# Side-chain swaps in a nanobody against a troponin C-like protein

## The starting design

The target was a troponin C-like protein from Apocrita, possibly a single domain of it, and the binder was a 124-residue nanobody (VHH). All structures and binding effects here are computed estimates that only experiments could confirm.

Target sequence: SGEISFQDFCSLSSRFMEEDTDTEAMQQELREAFRLYDREGNGYITTDVFRDILHELDDALSPEELDMIIDEVDADGSGTVDFEEFMEVMTG

Starting design: QVQLVESGGGLVQAGGSLRLSCAASGRDLRLFQMGWFRQAPGKEREFVAAILLLIGSTYYADSVKGRFTISRDNAKNTVYLQMNSLKPEDTAVYYCAARRGLLFSPSVSRWAYWGQGTQVTVSS

Folding the sequences together gives this model.
């Protein structure tokens, strides 16, 4: 099937952390990972979903540390992260 | 833009310790990672350690785990590399580096800003 699980997403991110790959290919894989969480195609994920992604990437993050990241990302208080924001926060 | 200034390098005997510092200048550094790479004569620049400035998550090369500790002082926009149990193999120019983003990569090409380097020499 074409579905990717949350665990597969985290493995994919870890693989990209180990190698310097083509930026366009990395962006496409992150775009597909974003769509895993934005199944309805709204163009955004909630900060709750983003919080879950961060925790899976680093399960040693405390609730307070996760809150610090979310507060920085969601400075306007919208409660959502669109694709452009997701990519900038994740990859720089 | 970000400018990085390293300090703390020098000559030390094997088994000794050194502490490197890297002061960063720039605005809005909260979503940055800072770290250290090193380059020994005739070798490629290699990753040593990194820290996410906002939350303090750390990453280490296998060759330095347990001996080196990276830390930060966000009030001063400074990171430190405490190097203990130094070996002659740790001899290299150590470069501070910075990049924006939460995802860690040990690849030199993923890091946008670089200091001038500081020499660490470990004699036997």
């Amino acid at each position: 099937s074409g579905e990717i699980s949350f665990q597969d997403f985290c493995s994919l991110s870890s693989r990209f952390m180990e190698e310097d790959t083509d930026t366009e290919a990395m962006q496409q894989e992150l775009r597909e990972a974003f769509r895993l969480y934005d199944r309805e195609g709204n163009g955004y994920i909630t900060t709750d979903v983003f919080r879950d992604i961060l925790h899976e990437l680093d399960d040693a993050l405390s609730p307070e540390e996760l809150d610090m990241i979310i507060d920085e990302v969601d400075a306007d208080g919208s409660g959502t992260v669109d694709f452009e924001e997701f990519m900038e926060v994740m990859t720089g | 833009q970000v400018q990085l200034v390293e300090s703390g390098g020098g000559l030390v005997q094997a088994g000794g310790s050194l502490r490197l510092s890297c002061a960063a200048s720039g605005r809005d550094l909260r979503l940055f990672q800072m770290g250290w790479f090193r380059q020994a004569p005739g070798k490629e620049r290699e990753f040593v350690a990194a820290i996410l400035l906002l939350i303090g998550s750390t990453y280490y090369a296998d060759s330095v785990k347990g001996r080196f500790t990276i830390s930060r002082d966000n009030a001063k926009n400074t990171v430190y590399l405490q190097m203990n149990s130094l070996k002659p193999e740790d001899t290299a120019v150590y470069y501070c580096a910075a990049r924006r983003g939460l995802l860690f990569s040990p690849s030199v090409s993923r890091w946008a800003y670089w200091g001038q380097g500081t020499q660490v020499t470990v004699s036997s």

Residues are numbered sequentially along each chain, not by an antibody scheme.

The binder engaged the target with all three CDR loops. In CDR1, R30 formed a salt bridge with target E72, which also lay against binder L31 and near the like charge of binder D28. In CDR2, L54 and I55 covered a helical patch comprising target L61, E65, M68 and I69. In CDR3, L102 and L103 made backbone hydrogen bonds at target V89 and M90, R99 bonded to the backbone of target T91, and R100 paired with target E88.

## CDR3 and the target's C-terminal helix

Predicted affinity after S105N was essentially unchanged. Binder S105 had no steady contact, and the slightly longer polar asparagine only grazed target D20 and T23. The starting design was retained.

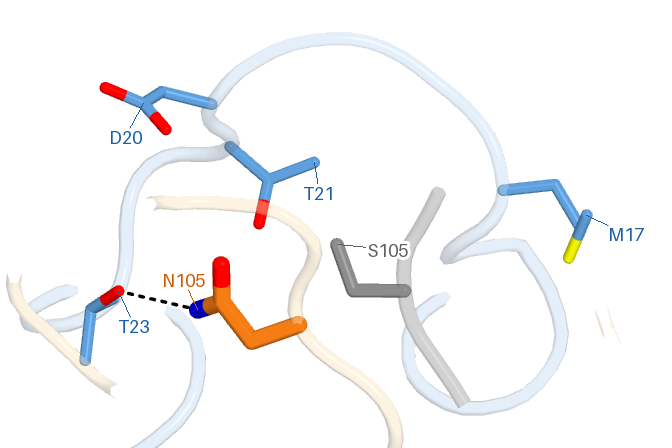
The S105N swap near target D20, T21 and T23, with the old side chain gray, the new one orange and target residues blue. In every panel, a dashed line is a polar contact in that particular model; the text goes by what most predictions agree on, which may be fewer bonds.

S57D with L102H gave a loss in predicted binding, and the design could not be placed confidently. Binder S57 had lightly touched target D58 and L61, while L102 had rested on target V89. An added acid near D58 or a polar ring in place of leucine could each be unfavorable, but the two were not separated.

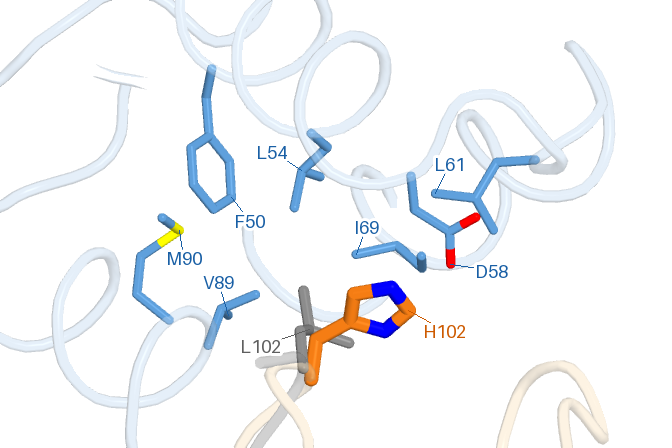
The L102H swap among target L54, I69, V89 and M90.

The L102F design's affinity probably fell below that of the starting design. Again there was no reliable pose. Phenylalanine kept the hydrophobic character that suited target V89, so the leucine's shape may have mattered as well.

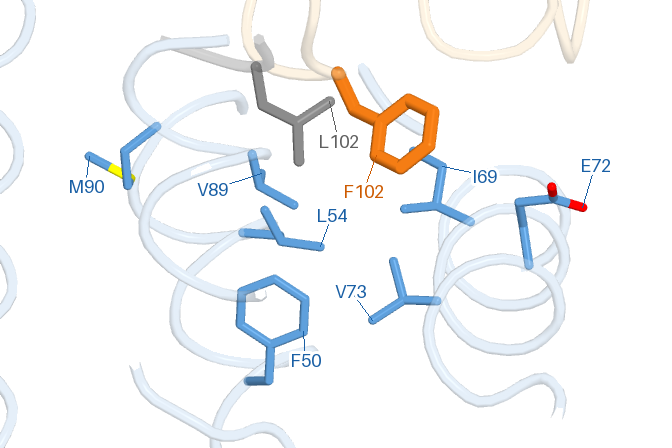
The L102F swap with target F50, I69, V89 and M90.

## CDR1, CDR2 and the target loop around M17

Together, L29S and Y59H pushed predicted binding sharply upward. Neither original residue had a steady contact. S29 merely brushed target E72, but H59 lay against target M17 and E19 and hydrogen-bonded to the M17 backbone, a role that suits a compact, polar ring.

The pose also shifted. Binder R30 left its salt bridge with target E72 for the backbone of V73 and the side of V89, binder F32 settled against E72, and binder D28 no longer sat near that acid. The gain belonged to the pair of swaps, and both were carried forward in the best design so far.

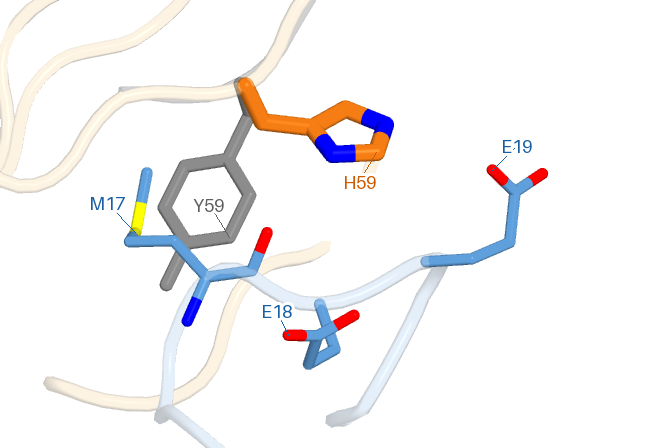
The Y59H swap beside target M17, E18 and E19, with the old binder laid onto the new pose.

## The CDR3 leucines

L103W with R110N yielded what was predicted to be a severely impaired binder, with no dependable pose. Binder L103 had fitted against target T21, D22 and M90. R110 had formed a salt bridge with target D22 and bonded to the T91 backbone, and the short, neutral asparagine could not supply that charge pairing.

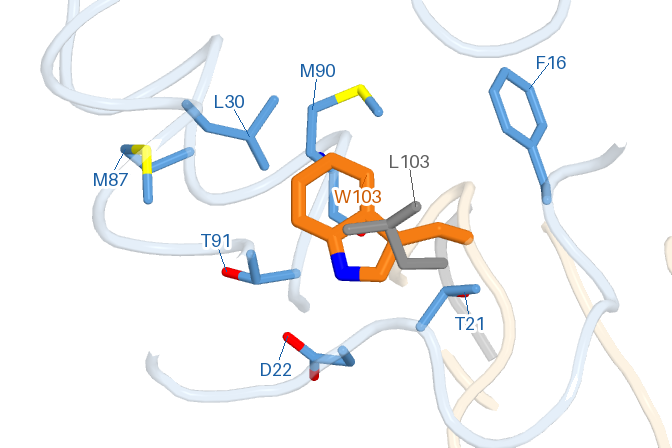
The L103W swap near target F16, T21, D22 and M90, with the variant laid onto the earlier design's pose.

With L102V, binding would probably be badly compromised. The leucine had touched target I69, V89 and M90 while bonding to the backbone of the last two, whereas the valine design had no trustworthy placement. A shorter side chain that branches next to the backbone may fill this hydrophobic site poorly.

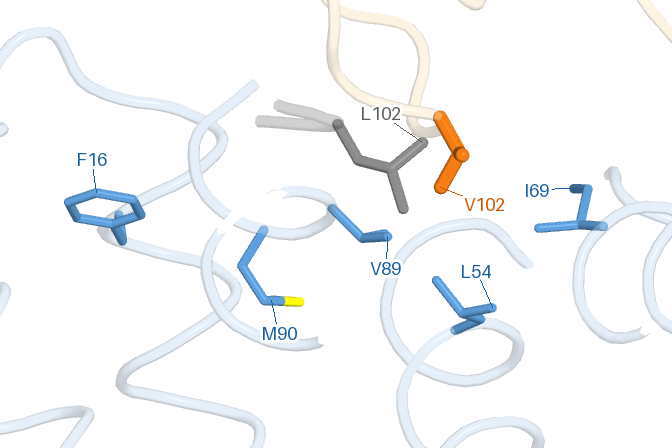
The L102V swap with target F16, I69, V89 and M90.

Predicted affinity after L103W alone was greatly reduced. The tryptophan kept the backbone bond to target M90 and exchanged T21 and D22 for F16, M26 and L30. Although binder I55 gained target I69, binder F32, L52 and S57 lost their contacts with target E72, F16 and M17, respectively. The large ring apparently found hydrophobic partners at the expense of the fit elsewhere. It could also have accounted for the earlier result with R110N, leaving that swap's own effect unknown.

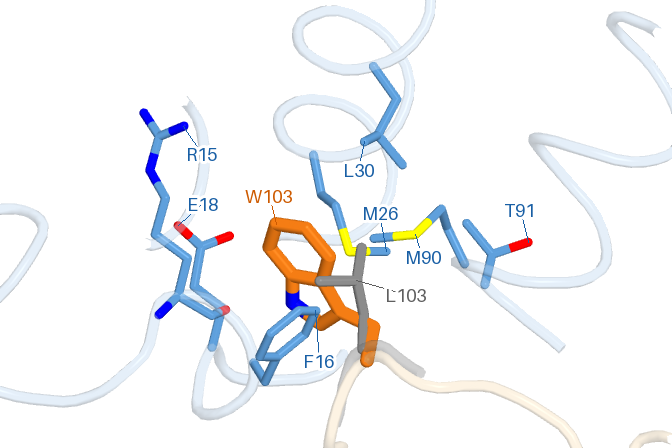
The L103W swap among target F16, M26, L30 and M90.

## The helical face around target E65 and E72

I55R with T58F produced a large predicted loss. Binder I55 had lain against target E65, but the arginine touched A60 instead and formed no salt bridge, despite the acids nearby. F58 did not keep the threonine's faint contact with target M17. Binder R110 gained packing on target D22, while R30, F32 and L52 each lost a contact. Neither swap could be held responsible alone.

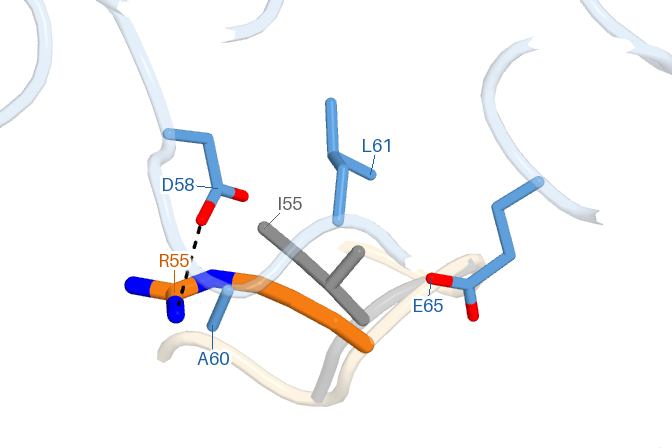
The I55R swap near target D58, A60, L61 and E65, with the old binder laid onto the new pose.

The F32E design's affinity probably sank far below that of the best design so far. The phenylalanine had covered target E72 and V89, and the glutamate instead put a negative charge beside E72. The pose moved, bringing binder H59 to target D58 and taking binder R30 away from target V73 and V89. Charge repulsion and lost nonpolar packing were both plausible causes.

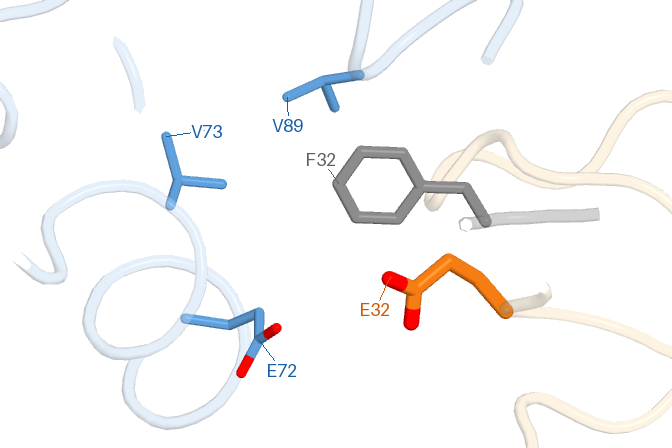
The F32E swap facing target E72, V73 and V89.

## The base of CDR3 and the target's C-terminus

R99K moved predicted binding upward. Lysine preserved the arginine's salt bridge with target D22 and its bond to the T91 backbone, and it also packed against D22. Binder R30 and R100 gained contacts with target E88 and G92, respectively, although R30, H59 and L102 each gave one up. The slimmer cation may have fitted better while supplying the same charge. K99 was carried forward.

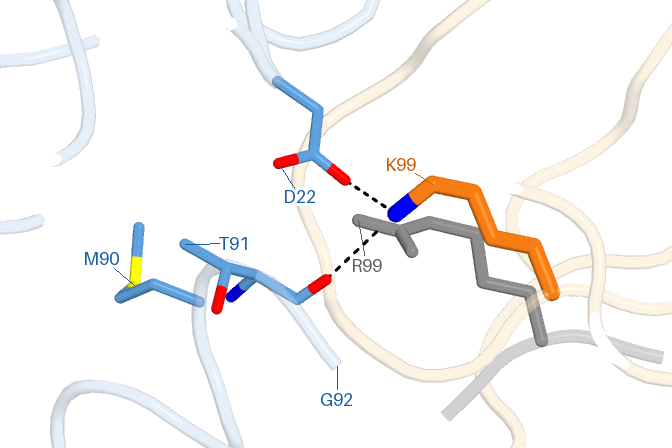
The R99K swap with target D22, T91 and G92.

G101Y gave a binder predicted to be heavily impaired, and its position on the target was uncertain. The glycine had skimmed target residues E88 through G92. So close an approach probably left no room for an aromatic ring.

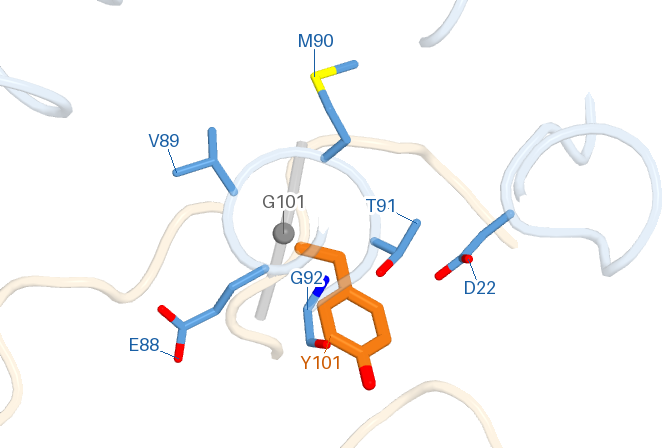
The G101Y swap beside target E88 through G92, with the variant laid onto the earlier design's pose.

## CDR2 beside target M17 and E18

With H59Y, binding would probably be much weaker. In the best design so far, the histidine lay against target E18 and bonded to its backbone, and restoring tyrosine left no convincing pose. Because S29 remained, this reversal showed that the prediction depended on H59 in this background. The longer tyrosine presumably could not make the same bond to the loop.

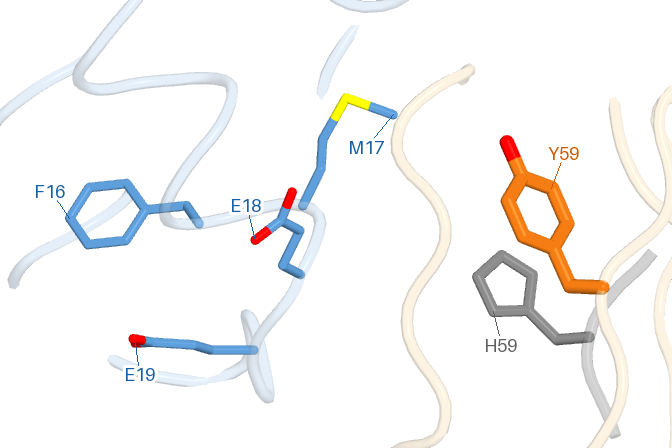
The H59Y swap beside target F16, M17, E18 and E19.

Predicted affinity after L52F was reduced. The leucine had touched target M17, whereas the phenylalanine found no steady partner. Binder L102 regained target I69, but binder F32 lost target V89. The rigid ring seemed less suited to this spot than leucine.

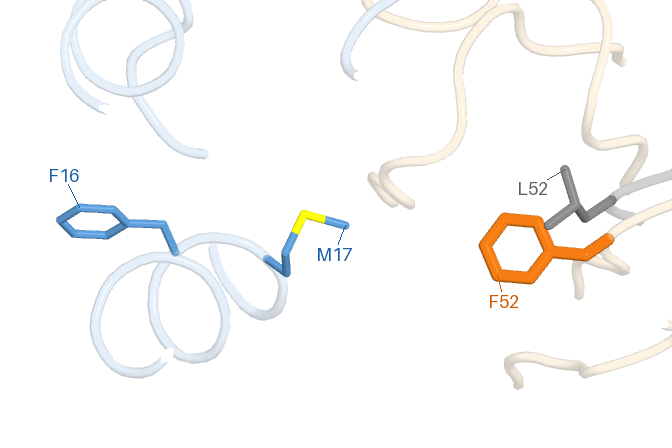
The L52F swap near target F16 and M17.

## CDR2 position 58 and the middle of CDR3

T58N with R100L resulted in a large predicted loss and no reliable pose. Binder T58 had no steady contact, while R100 had paired with target E88 and rested on G92. Removal of that salt bridge was a plausible cause, though it was not tested separately.

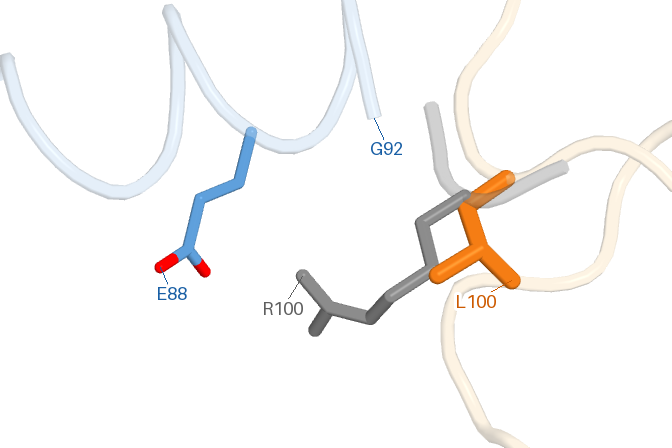
The R100L swap with target E88 and G92.

The affinity of the design with L102I and S105A probably dropped far below that of the best design so far, and its pose was unresolved. Isoleucine, like valine, branches next to the backbone, which may have disturbed the fit at target V89 and M90. Alanine also lacked the hydroxyl with which binder S105 by then bonded to target D20. Either swap could have contributed.

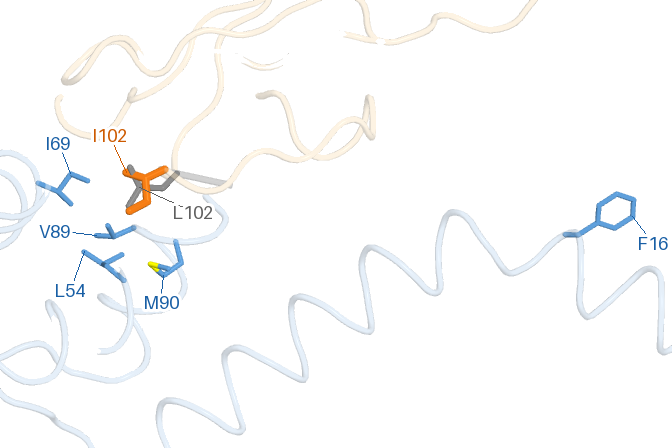
The L102I swap among target F16, I69, V89 and M90.

T58I with L102W drove predicted binding steeply downward, again without a dependable placement. Binder T58 had no steady contact to lose, whereas L102 had been anchored at target V89 and M90. Poor accommodation of tryptophan would agree with the L102F result, but an effect of T58I could not be excluded.

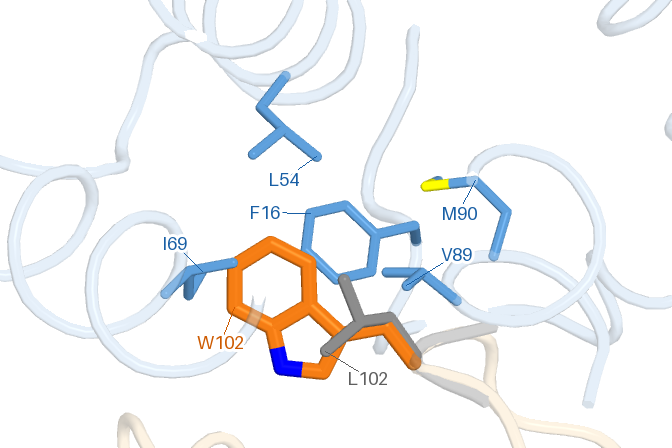
The L102W swap near target I69, V89 and M90, with the variant laid onto the earlier design's pose.

## The CDR1 edge

D28T yielded a binder predicted to be improved, and the swap was kept. Neither residue had a steady target contact, so direct interactions did not explain the gain. Nearby, binder R30 left target E88 and V89, giving up its E88 salt bridge, and formed hydrogen bonds with E72 and the V73 backbone. Removing a negative charge may have helped against this acidic target, or it may have let the loop resettle.

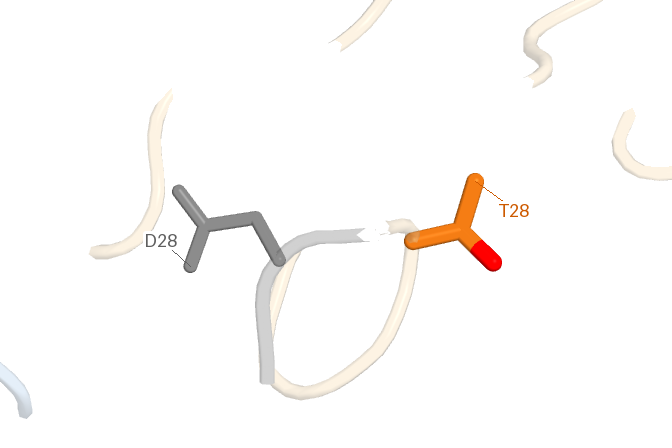
The D28T swap, with the old binder laid onto the new pose and no target residue close enough to be drawn.

## What the target favors

The best design overall carried D28T, L29S, Y59H and R99K. It had a confidently modelled interface and was predicted to bind far better than the starting design.

Final design: QVQLVESGGGLVQAGGSLRLSCAASGRTSRLFQMGWFRQAPGKEREFVAAILLLIGSTHYADSVKGRFTISRDNAKNTVYLQMNSLKPEDTAVYYCAAKRGLLFSPSVSRWAYWGQGTQVTVSS

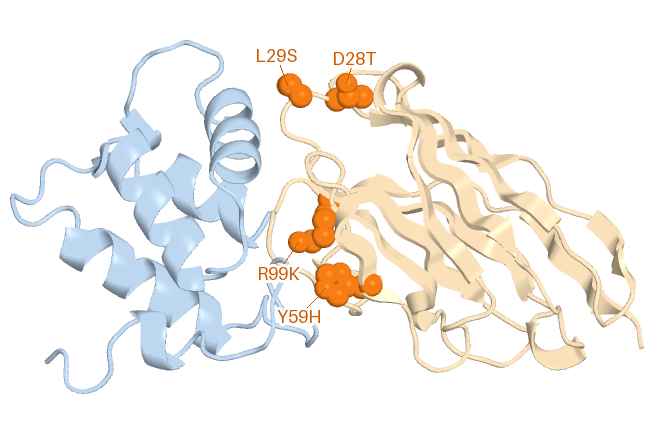
The final complex, with the target pale blue, the binder pale orange and the side chains that differ from the start shown as orange spheres.

The predictions favored a closely fitted CDR3, with binder G101, L102 and L103 making backbone bonds to target V89, M90 and G92. Position 101 suited glycine. Positions 102 and 103 suited leucines, which between them met target F16, I69, V89 and M90, and every design that replaced either one fared worse.

Around this core, the models placed positive side chains against target acids: binder K99 and R110 at D22, and R30 at E85. Lysine was preferred to arginine at 99. They also favored histidine at 59 for the backbone of the target's M17–E18 loop, leucine at 52 beside that loop, phenylalanine at 32 over target E72 and V89, and neutral threonine over aspartate at 28. Binder I55, R100 and S105 are reasonable to retain, although the evidence against replacing them came only from paired swaps.

The changes to avoid, on these predictions, are aromatic rings at binder positions 52 and 101–103, valine at 102, tyrosine at 59 and a negative charge facing target E72.